Researcher: The target is ribose 5-phosphate isomerase B from Alphaproteobacteria.

Target sequence: MTNKTIYLASDHRGISLKLILAAWLKDQGYDVHDLGPQDTLLRVNASDYAVQLVGAMREDKDSRGVLICGTGQAMAMTANRFAHIRAALCTNGFMARMAREHNDANVLCLGAELVGEGLAFDCLRTFLGTEALGGRYAERCQILKDLGGL

Starting minibinder: QTLREAFKEGESYLKDGNKEKLKKLKKKDPDLAFAEINFKAARRLYKKAVGDDLDDDKLSSSERKSYLSAAERFTDAYKEAAKKFD

The two are predicted to dock like this:
């Protein structure tokens, strides 16, 4: 297990799950940066937090990101606007494994309304523990990056 | 540099009198275009967090670092693009 840097962000709906996952990641020895929010009283725009995470990862090429909102959709859609990001919305470990193996996903997106803690941990553990396959799959990732985006 | 100072400087490049220059530079420099997007998102988050309380101390260390980085990156990207293409 490497000491990868993990960035997390959520909207107001994902705060509780984010805090649980962040605590587990810290316990496992990861370098964890929770980009917020911390306060459940504020309604926030998921896309703004996704952009903060995208910005941090632009400067940290080996990092991984975790984005959580109600369904995960806004997080994935926003993050995938940017060429250095391959964000995958997952509801189970199989999806997380495929996202890593076939698509070299570097951001895991979760929906707090879709997964409980068990499935969230399954996704996260699998996402961080699975290596991309390389070869023709790496070529596919480069084609995706070349399609554009910032 | 404080977060407020960094935001004030970044905002100076977004003023109406500078909009055409910024538009031209962004077309030539994708890094500046990204930095502007990142800074504007940080501004919205900051304003929502401190607007009623006006208290930067309510931000976590990681939030403060993220917003400061977004603002400083935008200022640096603007100056670099202006030097390179202006």
């Amino acid at each position: 297990m490497t000491n990868k840097t993990i960035y997390l962000a959520s909207d107001h709906r994902g705060i509780s799950l984010k805090l649980i996952l962040a605590a587990w990641l810290k316990d496992q020895g990861y370098d964890v940066h929770d980009l917020g929010p911390q306060d459940t009283l504020l309604r926030v725009n998921a896309s703004d937090y996704a952009v903060q995470l995208v910005g941090a990862m632009r400067e940290d090429k080996d990092s991984r990101g975790v984005l959580i909102c109600g369904t995960g959709q806004a997080m994935a859609m926003t993050a995938n606007r940017f060429a250095h990001i391959r964000a995958a919305l997952c509801t189970n470990g199989f999806m997380a494994r495929m996202a890593r193996e076939h698509n070299d996903a570097n951001v895991l997106c979760l929906g707090a309304e879709l997964v409980g803690e068990g499935l969230a941990f399954d996704c996260l553990r699998t996402f961080l523990g699975t290596e991309a396959l390389g070869g023709r799959y790496a070529e596919r990732c480069q084609i995706l990056k070349d399609l554009g985006g910032l | 540099q404080t977060l407020r100072e960094a935001f004030k400087e970044g905002e100076s490049y977004l003023k109406d009198g500078n909009k055409e220059k910024l538009k031209k530079l962004k077309k030539k420099d994708p890094d500046l275009a990204f930095a502007e997007i990142n800074f504007k998102a940080a501004r919205r988050l900051y304003k929502k967090a401190v607007g009623d309380d006006l208290d930067d101390d309510k931000l976590s260390s990681s939030e403060r670092k993220s917003y400061l980085s977004a603002a400083e990156r935008f200022t640096d990207a603007y100056k670099e693009a202006a030097k390179k293409f202006d």

Modeller: Every structure and effect here is a computed prediction, with no lab measurement behind it.

Researcher: The first step is L45Q. Leu45, in the binder's third helix, rests against the target's Asp48, Tyr49 and Gln52. Will the replacement let the binder engage more strongly?

Modeller: No, far less strongly, by prediction. Gln45 keeps those neighbours, and binder Phe34 reaches target His84, but binder Asn38 loses a backbone hydrogen bond with Gln52. The longer polar side chain may fit this patch poorly.

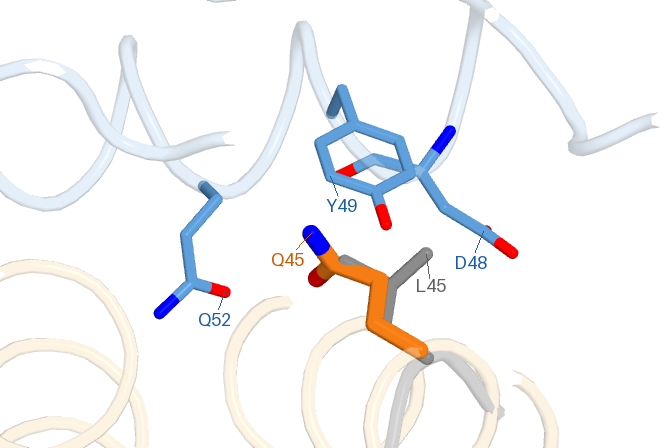
L45Q beside target Asp48, Tyr49 and Gln52, with the old side chain gray, the new one orange and target residues blue. The close-ups each come from a single predicted structure, whose polar contacts are dashed; a bond that most other predictions lack is treated as absent in the text.

Researcher: Binder Glu63, in the fourth helix, lies against Gly36 in a target loop. Does E63D make the association less stable?

Modeller: Yes, the predicted association is much less stable. Asp63 only grazes target Leu35, Gly36 and Tyr49, and binder Tyr67 loses contact with target Gln52. The charge is unchanged, so the shorter reach is the likely problem.

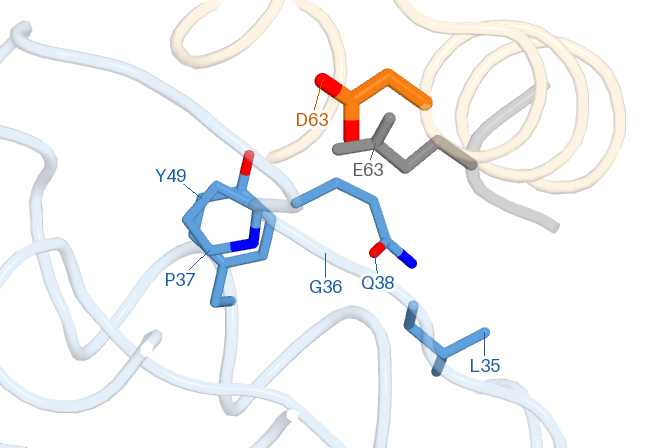
E63D with target Leu35 to Gln38 and Tyr49.

Researcher: Back to binder Leu45, against target Asp48, Tyr49 and Gln52. True or false: L45I makes it a weaker binder.

Modeller: False, it is predicted to become stronger, and this design becomes the template for further replacements. Ile45 touches the same residues, while binder Lys48 loses its hydrogen bond to the backbone of target Arg43. Isoleucine's branching may fit more snugly, though the contacts don't explain the gain.

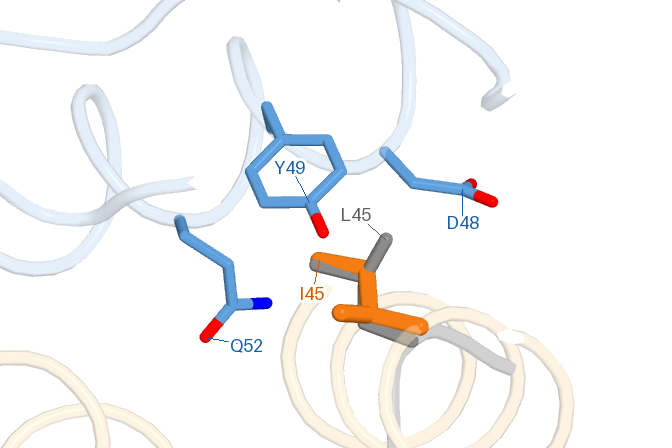
L45I with target Asp48, Tyr49 and Gln52.

Researcher: Binder Asn38, in the third helix, has that backbone hydrogen bond with target Gln52. After N38L, does the binder attach better?

Modeller: No, it is expected to attach about as before, so the template stays. Leu38 keeps the bond and meets target Val51 and Gly55, but binder Asp31 loses its salt bridge to target Arg58. The added nonpolar contact may offset that loss.

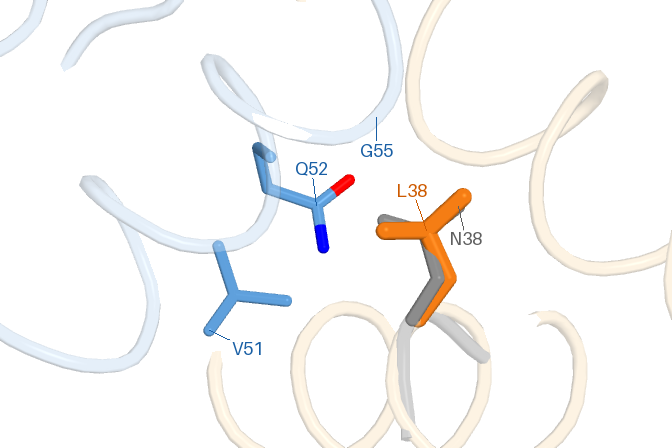
N38L with target Val51, Gln52 and Gly55.

Researcher: The template's Ile45 sits against target Asp48, Tyr49 and Gln52. Predict the effect of I45F on complex formation.

Modeller: It is predicted to be strongly disfavoured. No reliable binding arrangement emerges, so I can't describe new contacts. The aromatic ring is probably too bulky for the space.

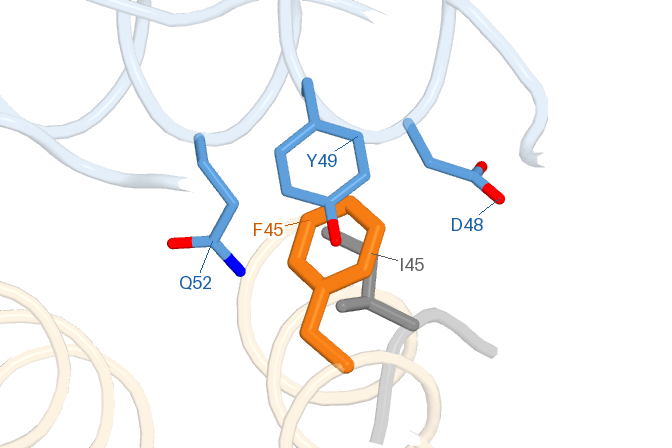
I45F with target Asp48, Tyr49 and Gln52.

Researcher: Binder Phe34, in the third helix, nestles among target Val54, Gly55, Arg58 and Phe82. Will F34Y strengthen engagement?

Modeller: No, the modelled engagement is weaker. Tyr34 keeps Arg58 and Phe82 and hydrogen-bonds to Gly55's backbone, but loses Val54. Binder Asn38 and Lys48 also gain hydrogen bonds to the target's backbone. Even so, the hydroxyl seems to displace the ring from a largely nonpolar site.

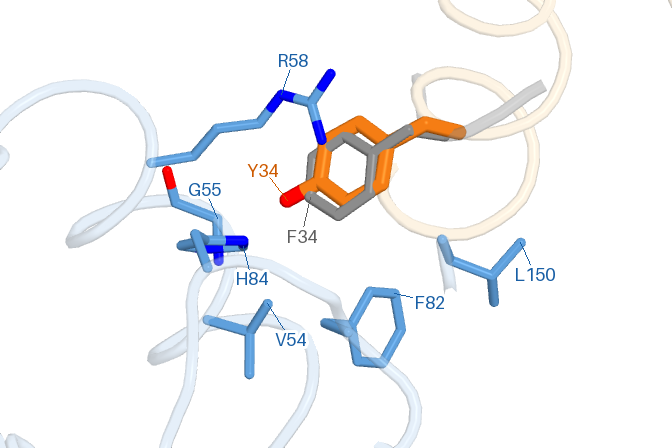
F34Y with target Val54, Gly55, Arg58 and Phe82.

Researcher: One turn away, binder Asp31 forms the salt bridge with target Arg58. Does D31Y destabilise the association?

Modeller: Yes, greatly, in the prediction. Tyr31 finds no lasting partner. Binder Phe34 also loses target Val54 and Gly55, and binder Ile37 loses target Phe82. I infer that the charge pair helps seat these hydrophobic neighbours.

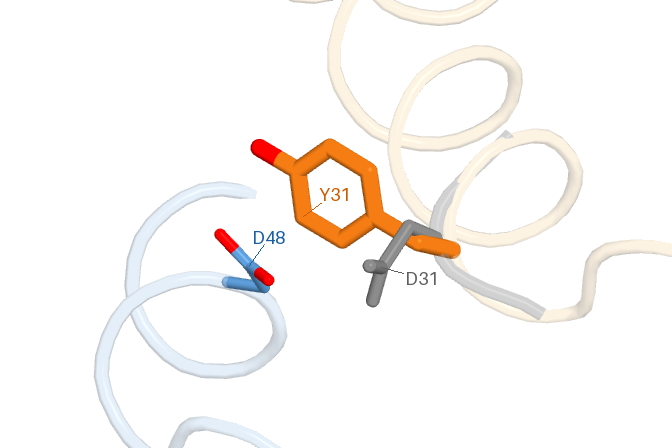
D31Y with target Asp48, and the old binder superimposed.

Researcher: In the template, Glu63 touches target Leu35 and Gly36. True or false: E63L weakens binding.

Modeller: True, predicted binding is far weaker. Leu63 contacts target Leu35 and Gln38. Binder Asn38 and Lys48 gain hydrogen bonds to the target's backbone, but binder Ser66 loses its bond to target Gln52. Taken with the aspartate result, this suggests that glutamate's combination of length and polarity matters.

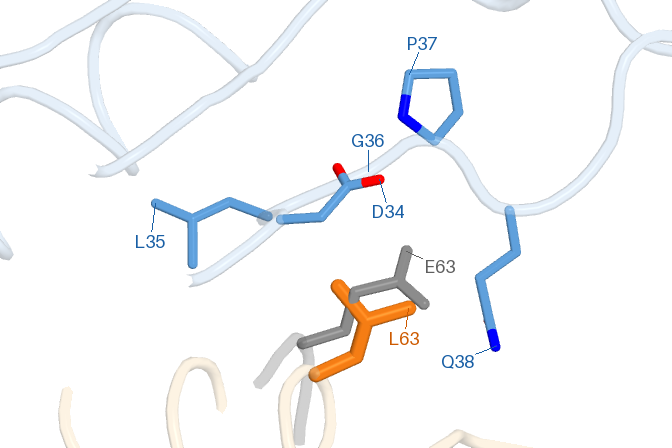
E63L with the target stretch from Asp34 to Gln38.

Researcher: Take binder Ile45 again, beside target Asp48, Tyr49 and Gln52. Does the binder attach better after I45N?

Modeller: No, about as before in the model, and isoleucine stays. Asn45 keeps all three contacts and hydrogen-bonds to Gln52 and Asp48's backbone. Nearby, binder Asn38 trades its backbone bond with Gln52 for a bond to target Val51's backbone. A polar group seems acceptable at 45 if it is compact and finds partners.

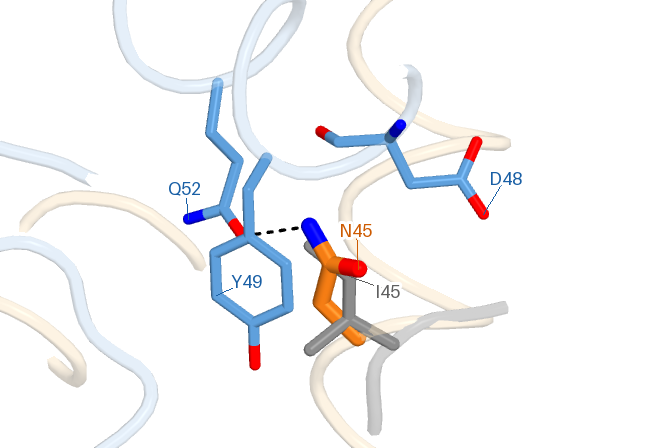
I45N with target Asp48, Tyr49 and Gln52.

Researcher: Binder Ala70, in the fourth helix, just brushes target Gln52. What does A70L do to complex formation?

Modeller: It is predicted to be heavily disfavoured. The binder adopts a different pose, with Leu70 only skimming target Ile15, Leu19 and Gln38. The original arrangement probably has no room for leucine.

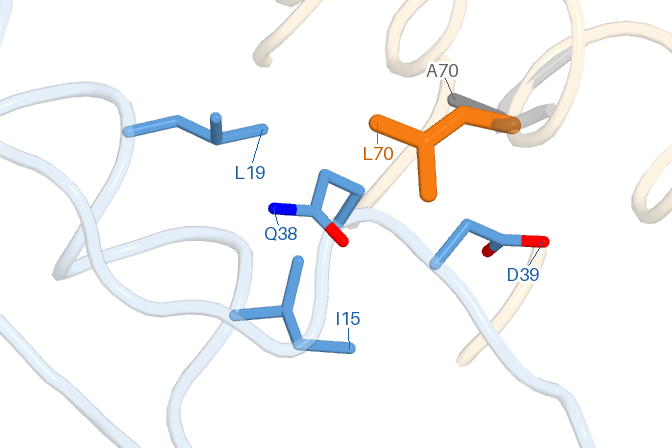
A70L with target Ile15, Leu19, Gln38 and Asp39, and the old binder superimposed.

Researcher: Further along that helix, binder Arg73 leans on target Glu59. Will R73K make the binder engage more strongly?

Modeller: No, about as strongly by prediction, so arginine remains. Lys73 still touches Glu59, and binder Asn38 adds contact with target Val51. Either long, positive side chain appears to suit this acidic neighbour.

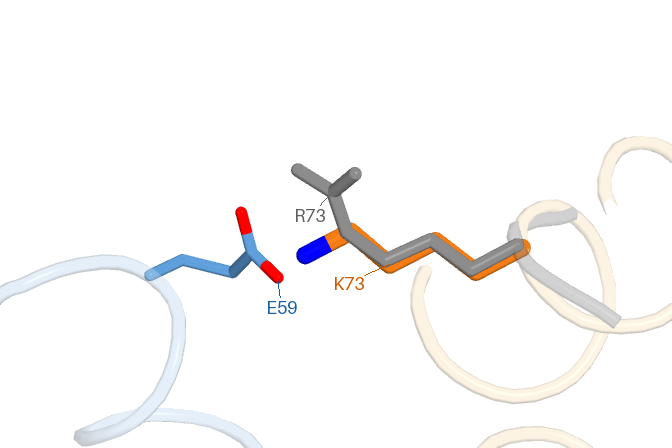
R73K with target Glu59.

Researcher: Binder Ser62, early in the fourth helix, makes only glancing contact with target His33, Asp34 and Leu35. Does S62D make the association less stable?

Modeller: No, the computed association is more stable, and Asp62 joins Ile45 in the template. It lies against His33 and hydrogen-bonds both to that residue and to Asp34's backbone. The carboxylate likely reaches partners on this target strand that serine is too short to use.

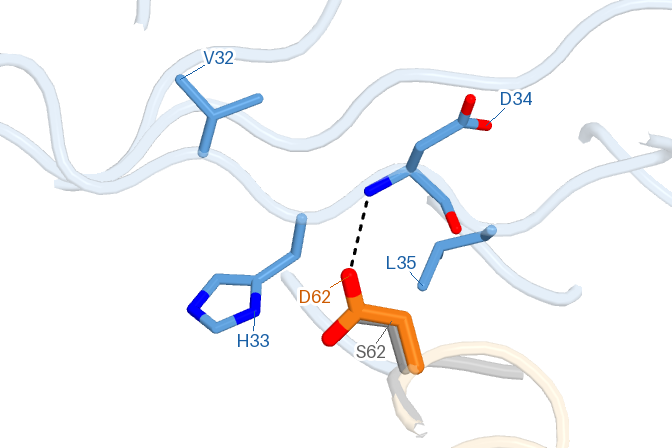
S62D with target Val32, His33, Asp34 and Leu35.

Researcher: Binder Pro30, in the third helix, has no consistent contact with the target. True or false: P30R weakens binding.

Modeller: False; predicted binding barely shifts, and proline stays. Arg30 hydrogen-bonds to the backbone of target Gly149, while binder Ile37 loses target Leu150. The two effects may cancel.

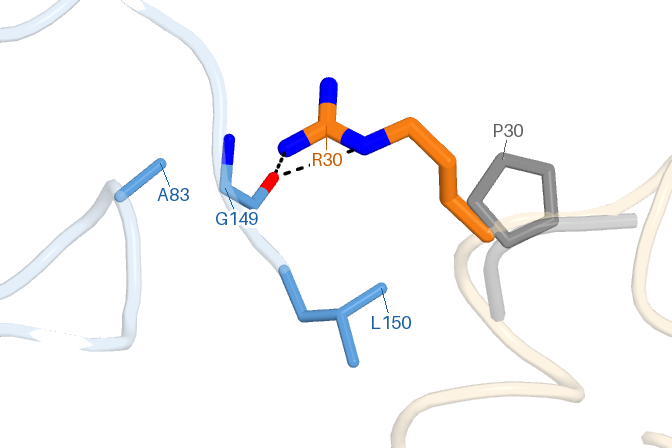
P30R with target Ala83, Gly149 and Leu150.

Researcher: I45L restores the starting residue where binder Ile45 meets target Asp48, Tyr49 and Gln52. Does the binder then attach better?

Modeller: No, modelled attachment is about the same, and the template keeps isoleucine. Leu45 has the same neighbours, though binder Ile37 loses target Leu150. Isoleucine's earlier advantage doesn't show with Asp62 present, so it may be modest or depend on context.

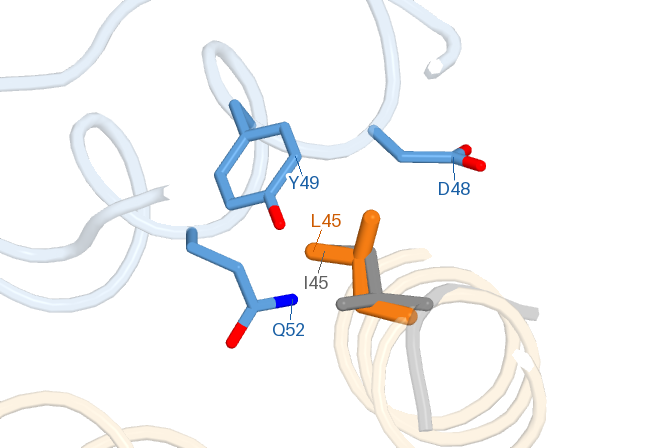
I45L with target Asp48, Tyr49 and Gln52.

Researcher: Binder Leu68, in the fourth helix, makes no regular contact with the target. Predict how L68K affects complex formation.

Modeller: It is predicted to be essentially unaffected, and the template is unchanged. Lys68 also stays clear of the target, which probably explains why the added charge matters so little.

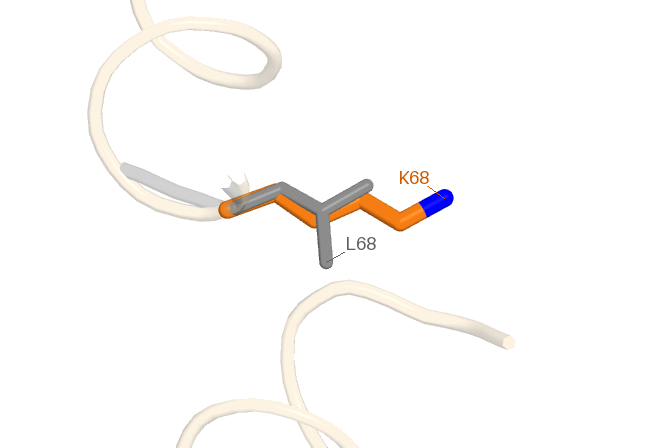
L68K, with no target residue close enough to draw.

Researcher: Binder Ile37, in the third helix, touches target Val51, Phe82 and Leu150. Will I37Q let the binder engage more strongly?

Modeller: No, less strongly, according to the prediction. The binder takes another pose, with Gln37 against target Ser16. A polar amide is probably a poor match for the three hydrophobic residues that isoleucine covers.

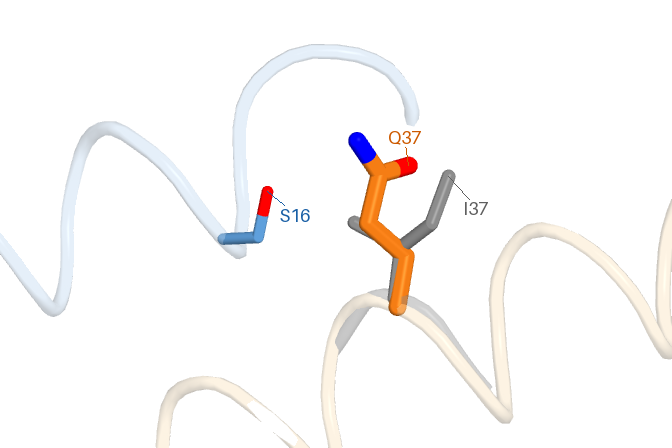
I37Q with target Ser16, and the old binder superimposed.

Researcher: Which design is best overall?

Modeller: The one carrying L45I+S62D. It is predicted to bind better than the starting design, and its interface is modelled with confidence.

Final sequence: QTLREAFKEGESYLKDGNKEKLKKLKKKDPDLAFAEINFKAARRIYKKAVGDDLDDDKLSSDERKSYLSAAERFTDAYKEAAKKFD

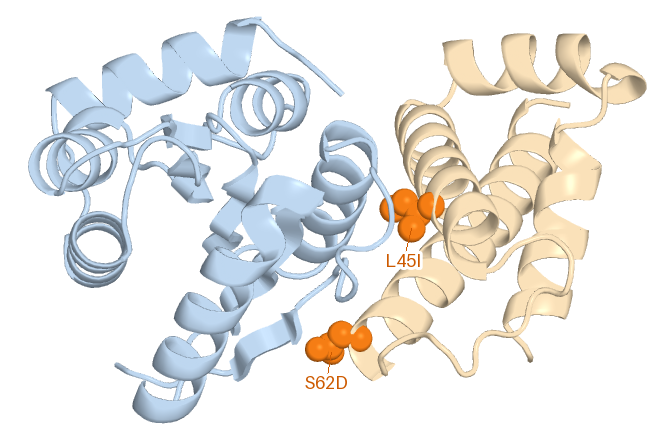
The final complex, with the target pale blue, the binder pale orange and the L45I+S62D side chains as orange spheres.

Researcher: What does this target want from a binder?

Modeller: In the binder's third helix, the predictions favour hydrophobic Phe34 and Ile37 over the target's Val51, Val54, Phe82 and Leu150, with acidic Asp31 paired to target Arg58. Position 45 suits isoleucine, leucine or a hydrogen-bonded asparagine, and 38 accepts asparagine or leucine. Binder Arg44 also forms a salt bridge with target Asp48, though no step tests it.

In the fourth helix, they favour Asp62 against target His33 and Asp34's backbone, Glu63 against the Gly36 loop, a small residue at 70, and arginine or lysine at 73 facing target Glu59. Binder Ser66 and Tyr67, also untested, contact target Gln52.

They disfavour tyrosine at 31 or 34, glutamine at 37 or 45, phenylalanine at 45, aspartate or leucine at 63, and leucine at 70. Extra hydrogen bonds alone don't ensure better predicted binding, particularly when existing contacts are lost.